Side-chain substitutions in a nanobody modelled against an HMA domain-containing protein

A glutamate on a β-strand is the most distinctive residue of this site, which lies on an HMA domain-containing protein from Flavobacteriaceae. In the starting model, the nanobody meets its side chain with CDR3 and its backbone with a framework tyrosine. All structures and outcomes here are computed predictions, plausible but not verified by measurement.

Target sequence, possibly one domain of the protein: MKKLIIICLLIAPLSLSAQSEKNVKSNFEVNGNCEMCKKRIEKAALSVKGVKMVIWDIPSNIITVTHNTSKAPLRNIQKAIADVGHDTPLVKASDEVYNELPMCCLYERKIE

Starting nanobody: EVQLVESGGGLVQAGGSLRLSCVASGIISDLTHAAWYRQPPGNERDWVATIRDDREYYADSVKGRFTVSRDNAKNTLYLQMNSLEPEDTATYYCWDQDKKIWGQGTLVTVSS

Here is the predicted structure of the unmutated complex.
């Protein structure tokens, strides 16, 4: 009885940690044109610890990510994608990285 | 200066409807690539619906209930929200995909 109580108390803190590990599906825009963009975008998003599944849809420019929000907040995922040249709603790719993209991947940018 | 102003939010009972508007002020009519996002209380901003080229795209959670549309003459993006559920409670934001700007947001509260 006393040993089971101690074990239960130790489990309580782990239960709080387990609640923070919930995976959710999120969607946001990622700019891009083609299959080369799809491969680059999905690889970048998957590289973020806590991202489990990624699909970027070419016609809609909408990415679907399954991720742990505590380990992989949306801003971190968007930063990883922007770091490889693809604009996202929260993080813009640098001009330097964007201009190094293959020609077929140079999606139109209208921001000054 | 380009600004997006959302309106039409409010309190509605479950099963009800609301129509959100997003007016682009001080600009040329250019909501040709535009979207609605929403941020539930205590959560991250998530994609709802997009107009891109001549097509409409929807998050799975709103398909069949929400309709995005645009009135070019009024520089206005609309979101018709039907069959509202408590989980639709959020601040709704307009996003101009080309200019990379957000509106100020309009709060939608759906009570049971």
């Amino acid at each position: 009885m006393k040993k089971l109580i101690i074990i239960c108390l130790l489990i309580a803190p782990l239960s709080l940690s387990a609640q923070s590990e919930k995976n959710v599906k999120s969607n946001f825009e990622v700019n891009g044109n083609c299959e080369m963009c799809k491969k680059r975008i999905e690889k970048a998003a998957l590289s973020v610890k806590g991202v489990k599944m990624v699909i970027w849809d070419i016609p809609s420019n909408i990415i679907t990510v399954t991720h742990n929000t505590s380990k992989a907040p949306l801003r971190n995922i968007q930063k990883a994608i922007a770091d490889v040249g693809h604009d996202t709603p929260l993080v813009k790719a640098s001009d330097e990285v964007y201009n190094e993209l293959p020609m077929c991947c140079l999606y139109e940018r209208k921001i000054e | 200066e380009v600004q997006l102003v959302e309106s039409g939010g409010g309190l509605v009972q479950a099963g009800g409807s609301l129509r959100l508007s997003c007016v682009a002020s001080g600009i040329i009519s250019d909501l040709t690539h535009a979207a609605w996002y929403r941020q539930p209380p205590g959560n991250e901003r998530d994609w709802v619906a997009t107009i891109r080229d001549d097509r409409e795209y929807y998050a799975d959670s709103v398909k069949g209930r929400f309709t995005v549309s645009r009135d070019n003459a009024k520089n206005t993006l609309y979101l018709q929200m039907n069959s509202l559920e408590p989980e639709d409670t959020a601040t709704y934001y307009c996003w101009d995909q080309d200019k990379k700007i957000w509106g100020q947001g309009t709060l939608v509260t759906v009570s049971s």

Residues are numbered sequentially along each chain, without an antibody numbering scheme, which makes the target's glutamate E29. Each step makes substitutions in the baseline, the best nanobody so far, and is compared with it.

Step 1 introduces H33R in CDR1, where the histidine has no steady target contact. The variant scores above the starting design and becomes the baseline. R33 just reaches target E108, and binder Y57 gains packing on target P59, while binder K100 and W102 stop packing on target D87 and P89, respectively. A longer, positive side chain may suit the nearby glutamate, although so light a contact is only a partial explanation.

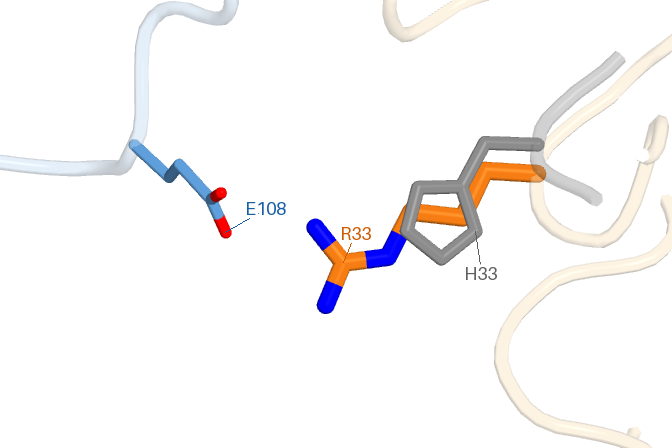
H33R beside target E108, with the old side chain in gray, the new one in orange and the target in blue. Here and below, any dashes link polar atoms that lie close in one sampled model; the text counts only contacts that most of the models share.

Step 2 combines T50P + Q97K. In CDR2, T50 grazes target I62, and in CDR3, Q97 packs on target E29. Predicted binding is much weaker, and the model cannot place the nanobody reliably. Proline may distort the backbone, and any attraction between lysine and E29 fails to rescue the pair.

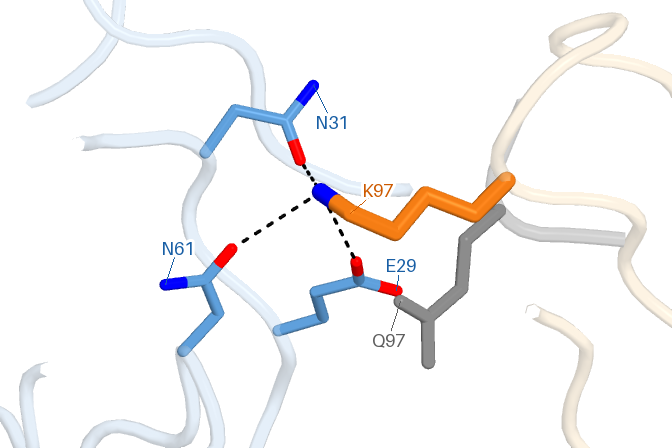
Q97K with target E29, N31 and N61.

In step 3, T50Y + D98N replaces the same threonine and a CDR3 aspartate that packs on target K110. This pair scores far below the baseline, with no dependable binding mode. Tyrosine could crowd the space near I62, while asparagine gives up the charge that complements K110. Either could be responsible.

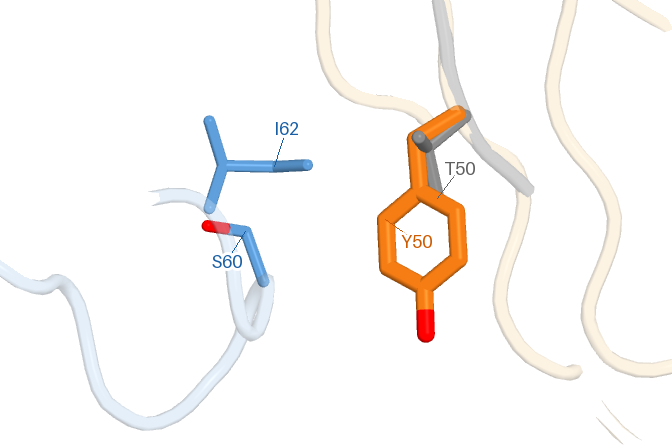
T50Y overlaid on the earlier pose, with target S60 and I62.

Step 4 tests R52E + I101V. R52 in CDR2 packs on target S60 and N61 and hydrogen-bonds to N61 and the backbone of P59, whereas I101 in CDR3 has no stable contact. The modelled interface deteriorates sharply, leaving the placement uncertain. Glutamate cannot donate hydrogen bonds as arginine does, so it is the likelier cause, though it is not tested alone.

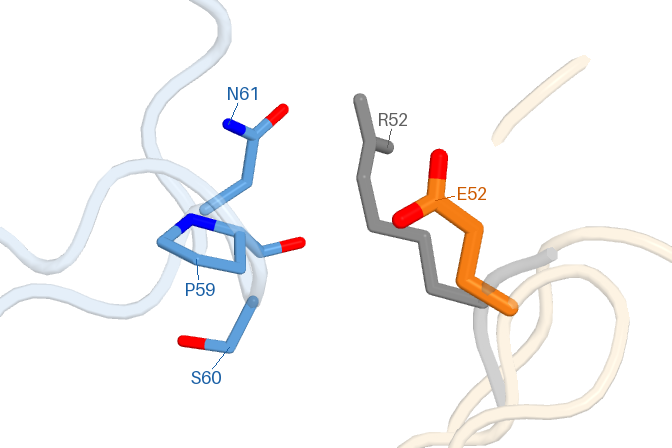
R52E overlaid on the earlier pose, with target P59, S60 and N61.

Y57H + D98S, in step 5, changes the CDR2 tyrosine lying on target P59 and S60 and the aspartate against target K110. The result is far below the baseline, without a credible complex. Histidine offers the proline a smaller, more polar ring and serine offers the lysine no charge, but these effects cannot be separated.

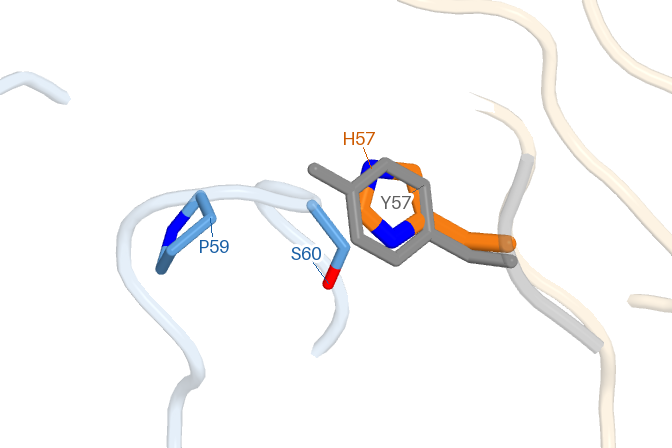
Y57H with target P59 and S60.

Step 6, Y57Q + Q97N, alters the residues that pack on target P59 and S60 and on target E29, respectively. Predicted binding becomes far weaker, and no trustworthy arrangement emerges. Loss of the aromatic face at position 57 is a plausible cause, although the shorter amide at 97 may also contribute.

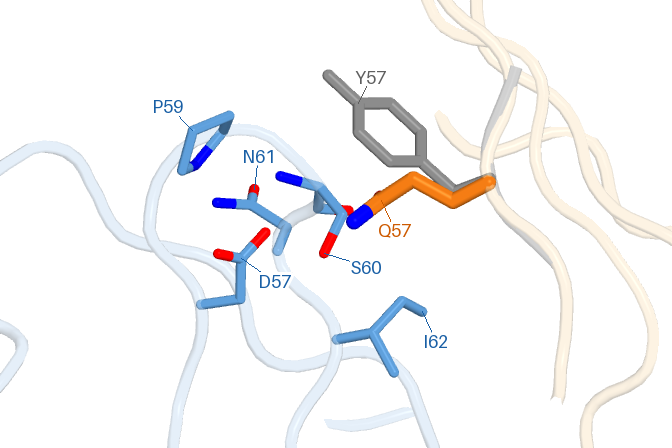
Y57Q overlaid on the earlier pose, with target D57, P59, S60, N61 and I62.

Step 7 pairs W95Y + Q97K in CDR3. W95 hydrogen-bonds to target E29 and packs on P89, while Q97 rests against E29. The variant falls far below the baseline and has no well-defined position on the target. Tyrosine can also donate a hydrogen bond, but perhaps not with the geometry that lets tryptophan serve both partners. The lysine is an equally possible cause.

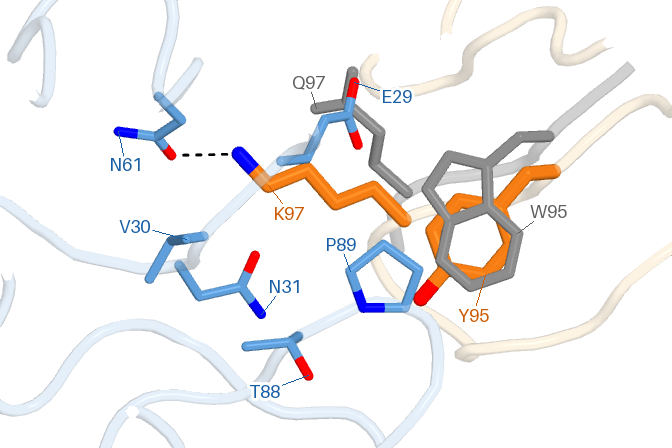
W95Y + Q97K with target E29, V30, N31, N61, T88 and P89.

Step 8 makes the single substitution R33T, replacing the arginine that lightly touches target E108. The modelled interface deteriorates severely, and the docking becomes unreliable. Threonine lacks arginine's reach and charge, yet the original histidine supported an interface without any steady contact. Contacts alone therefore do not explain the size of the loss.

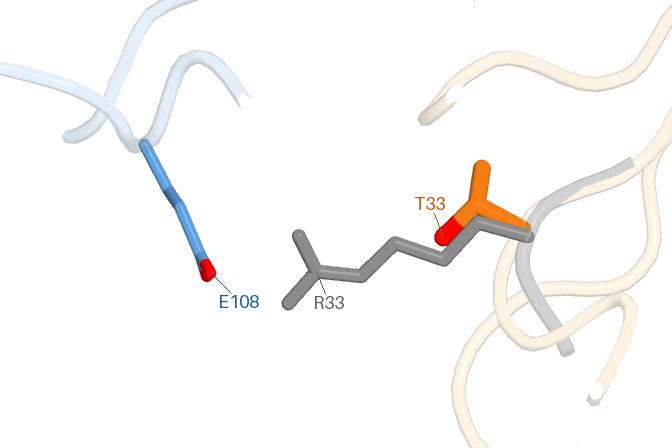
R33T overlaid on the earlier pose, with target E108.

In step 9, Y57K alone replaces the ring over target P59 and S60. Predicted binding is much weaker, with no convincing placement. This loss belongs to position 57, and suggests that a flexible, charged chain cannot stand in for a flat aromatic surface against the proline.

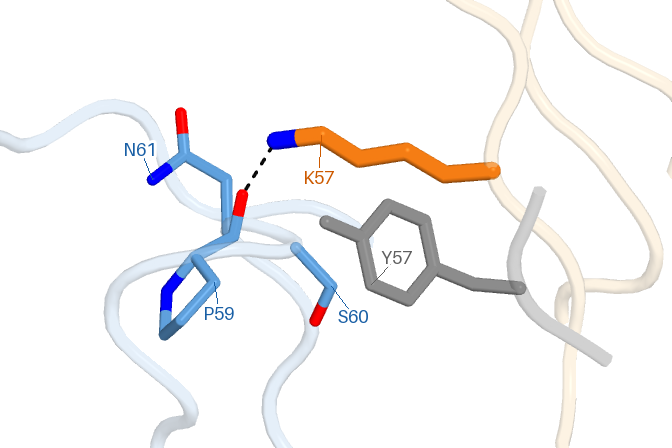
Y57K with target P59, S60 and N61.

Step 10 applies R33Q + I101Y to the arginine bordering target E108 and the isoleucine without a steady partner. It scores far below the baseline, and the orientation of the nanobody is unresolved. Glutamine removes the positive charge and tyrosine adds bulk to CDR3, but the sparse contacts do not identify a cause.

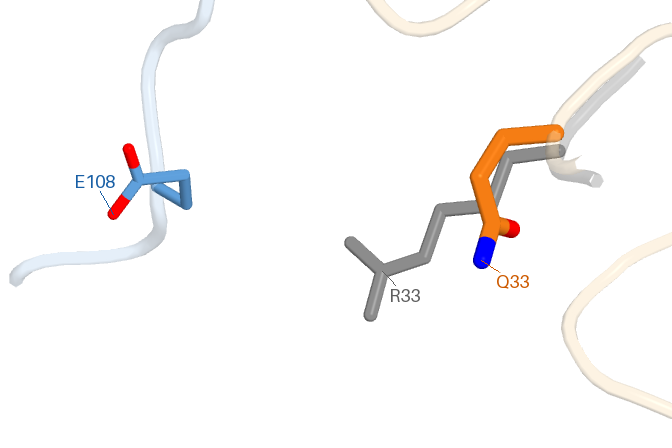
R33Q with target E108.

Step 11 combines Y57Q + K99W, changing the tyrosine on target P59 and S60 and a CDR3 lysine that brushes target E112. A large deterioration of the modelled interface follows, with no reliable complex. Position 57 again loses its ring, which may be enough to account for the result, so the effect of tryptophan remains unknown.

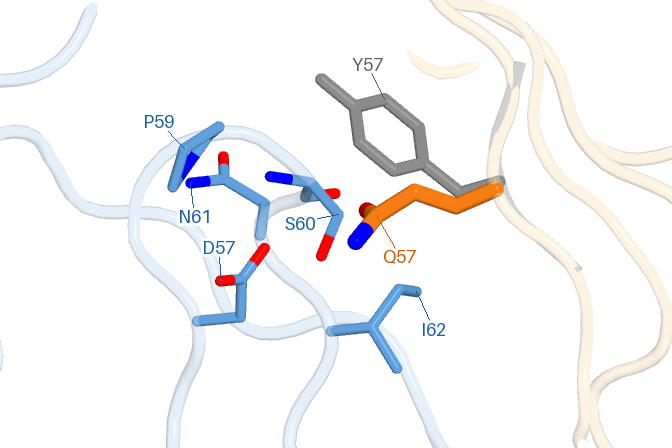
Y57Q overlaid on the earlier pose, with target D57, P59, S60, N61 and I62.

Step 12 tests T50I by itself, at the threonine that only skims target I62. Predicted binding is far weaker, and the model settles on no clear binding mode. Although isoleucine looks like a natural partner for I62, this position may need a small side chain or a hydroxyl. That reading also fits the proline and tyrosine variants.

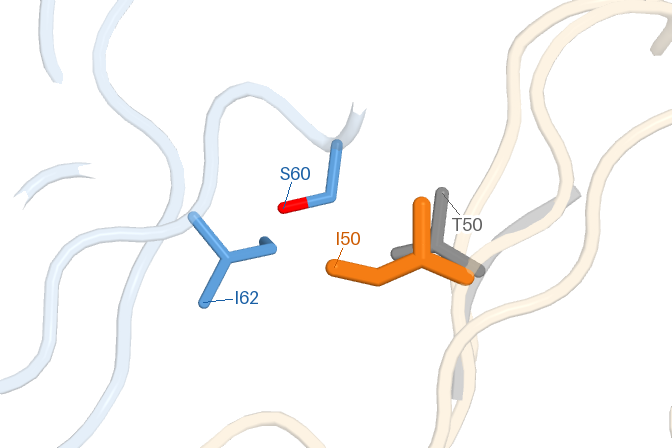
T50I overlaid on the earlier pose, with target S60 and I62.

In step 13, T50I + D98T changes the residues beside target I62 and K110. This variant also ends far below the baseline, its placement in doubt. Because T50I produces such a loss alone, the step says little about threonine at position 98.

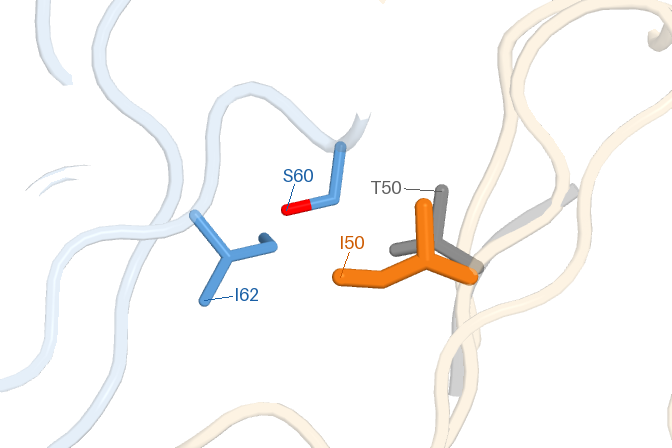
T50I overlaid on the earlier pose, with target S60 and I62.

Step 14, D98W + K99F, replaces the aspartate packed on target K110 and the lysine at the edge of target E112. The modelled interface deteriorates greatly and cannot be defined with confidence. Large hydrophobic rings probably suit this charged stretch less well than the complementary charges they replace, though neither substitution is isolated.

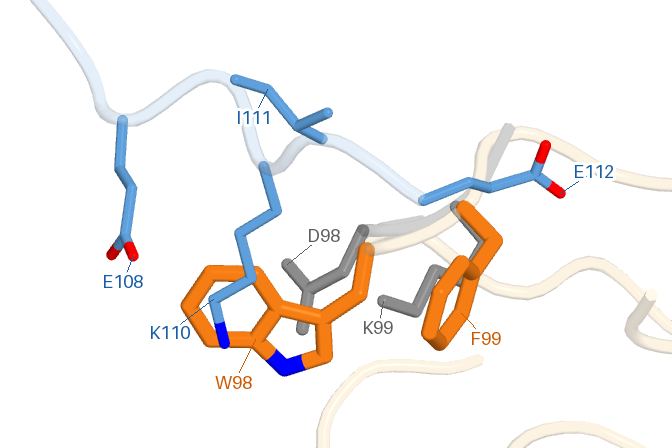
D98W + K99F overlaid on the earlier pose, with target E108, K110, I111 and E112.

Step 15 introduces R33N + K99L where the binder makes glancing contacts with target E108 and E112. Predicted binding is again much weaker, without a dependable pose. Both substitutions remove a positive charge near a glutamate, which may matter, but such faint contacts hardly explain so large an effect.

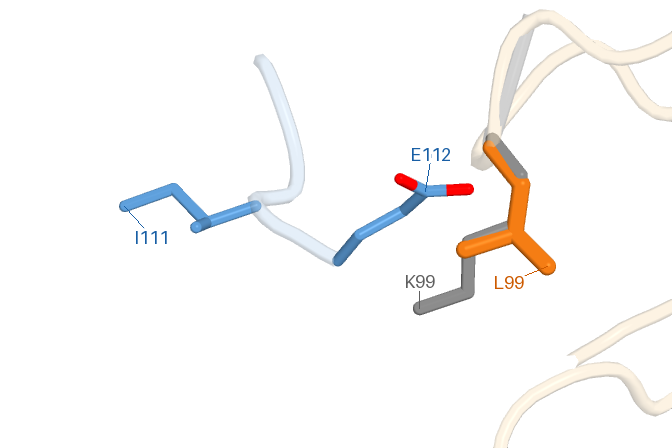
K99L overlaid on the earlier pose, with target I111 and E112.

R52A + W95E, in step 16, replaces the arginine that engages target P59, S60 and N61 and the tryptophan that spans target E29 and P89. The pair scores far below the baseline and yields no credible docking. Alanine cannot make the arginine's hydrogen bonds, and glutamate would bring like charge toward E29, so both are plausible liabilities.

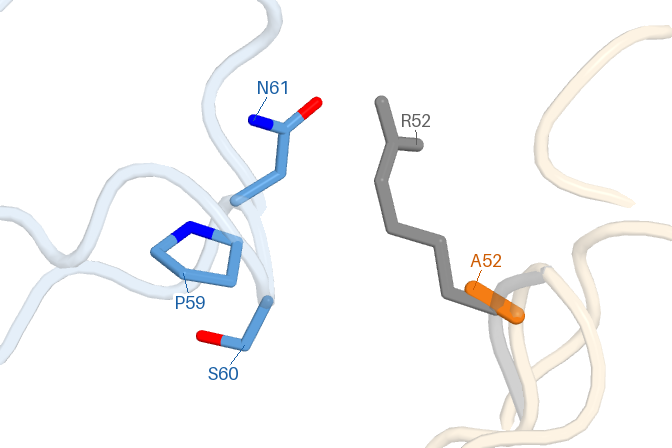
R52A overlaid on the earlier pose, with target P59, S60 and N61.

Step 17 makes W95P alone, removing the indole that bonds to target E29 and lies on P89. Predicted binding is far weaker, and the complex is left undetermined. Proline has neither the donor nor the broad ring, and may also strain the base of CDR3. Together with the tyrosine and glutamate variants, this suggests a specific need for tryptophan.

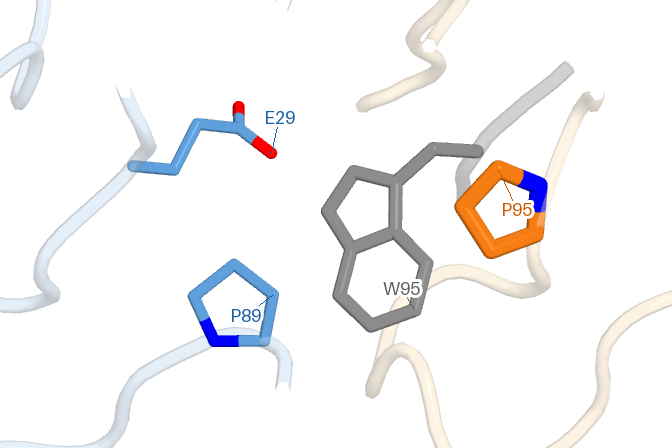
W95P with target E29 and P89.

Step 18 tests Y57F + K100R. Y57 packs on target P59 and S60. In the current baseline, K100 in CDR3 forms a salt bridge with target E29, hydrogen-bonds to N31 and packs on K92. The modelled interface improves greatly, and both substitutions enter the baseline. F57 keeps the same packing, implying that the ring matters more than the hydroxyl. R100 leaves E29 and N31 to hydrogen-bond with the backbone of target T88 and P89, while packing on K92 and I111. Arginine's broad, donor-rich tip suits backbone carbonyls and may drive the gain, but the two substitutions are only tested together.

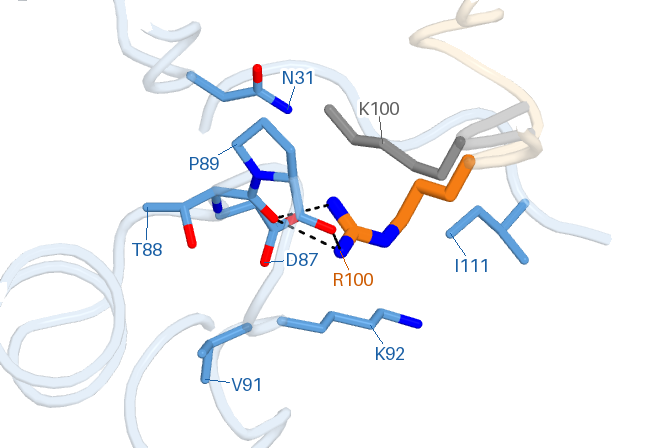
K100R with target N31, D87, T88, P89, V91, K92 and I111.

Step 19 combines T32G + Q97S. T32 in CDR1 has no steady target contact, while Q97 now packs on target E29 and hydrogen-bonds to N31. The variant scores above the baseline and replaces it. S97 trades those contacts for a hydrogen bond to E29, and G32 still has no steady partner. Binder R33 and R52 gain hydrogen bonds to the backbone of target E108 and P59, respectively. A short hydroxyl may fit the glutamate better, and glycine may let CDR1 reposition R33, but the credit cannot be divided.

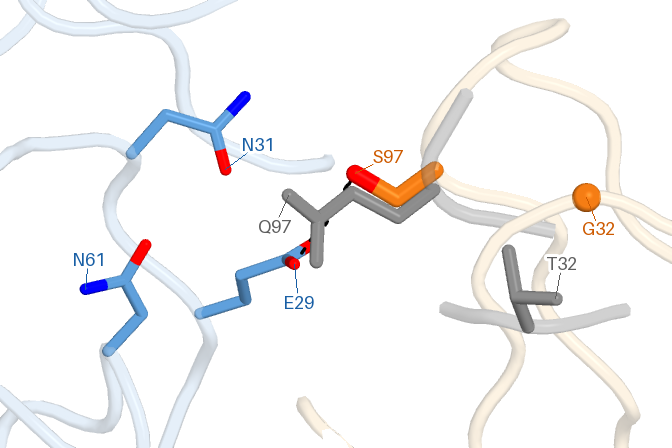
T32G + Q97S with target E29, N31 and N61.

The best design overall carries T32G + H33R + Y57F + Q97S + K100R. It scores far above the starting nanobody, and its interface is predicted with confidence.

Final nanobody: EVQLVESGGGLVQAGGSLRLSCVASGIISDLGRAAWYRQPPGNERDWVATIRDDREFYADSVKGRFTVSRDNAKNTLYLQMNSLEPEDTATYYCWDSDKRIWGQGTLVTVSS

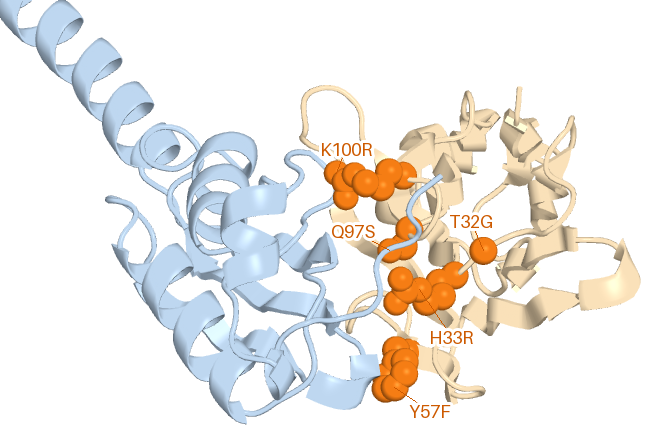
The whole final complex, with the target in pale blue, the binder in pale orange and the side chains that differ from the start as orange spheres.

For this target, the predictions favor a binder that meets E29 with neutral hydrogen-bond donors: a tryptophan at 95, which also covers target P89, and a serine at 97. They favor arginines at 33, 52 and 100, which reach the target backbone at E108, at P59, and at T88 and P89, respectively. Target P59 and S60 appear to want an aromatic ring at binder position 57, and the space beside target I62 a small threonine at 50. Of these preferences, those at 33, 50, 57 and 95 have support from single substitutions, while the others rest on pairs.

The framework carries the rest of the modelled interface, although its contacts are never varied. Binder Y37 engages target F28 and the E29 backbone, E44 holds target L74, D46 and W47 bond to the backbone of target N27, W47 also packs on N27 and I62, and W102 lies on target P89. The predictions argue against threonine at binder position 33, isoleucine at 50, lysine at 57 and proline at 95. More tentatively, they discourage replacing binder R52 or removing the charges of binder D98 and K99, which face target K110 and E112.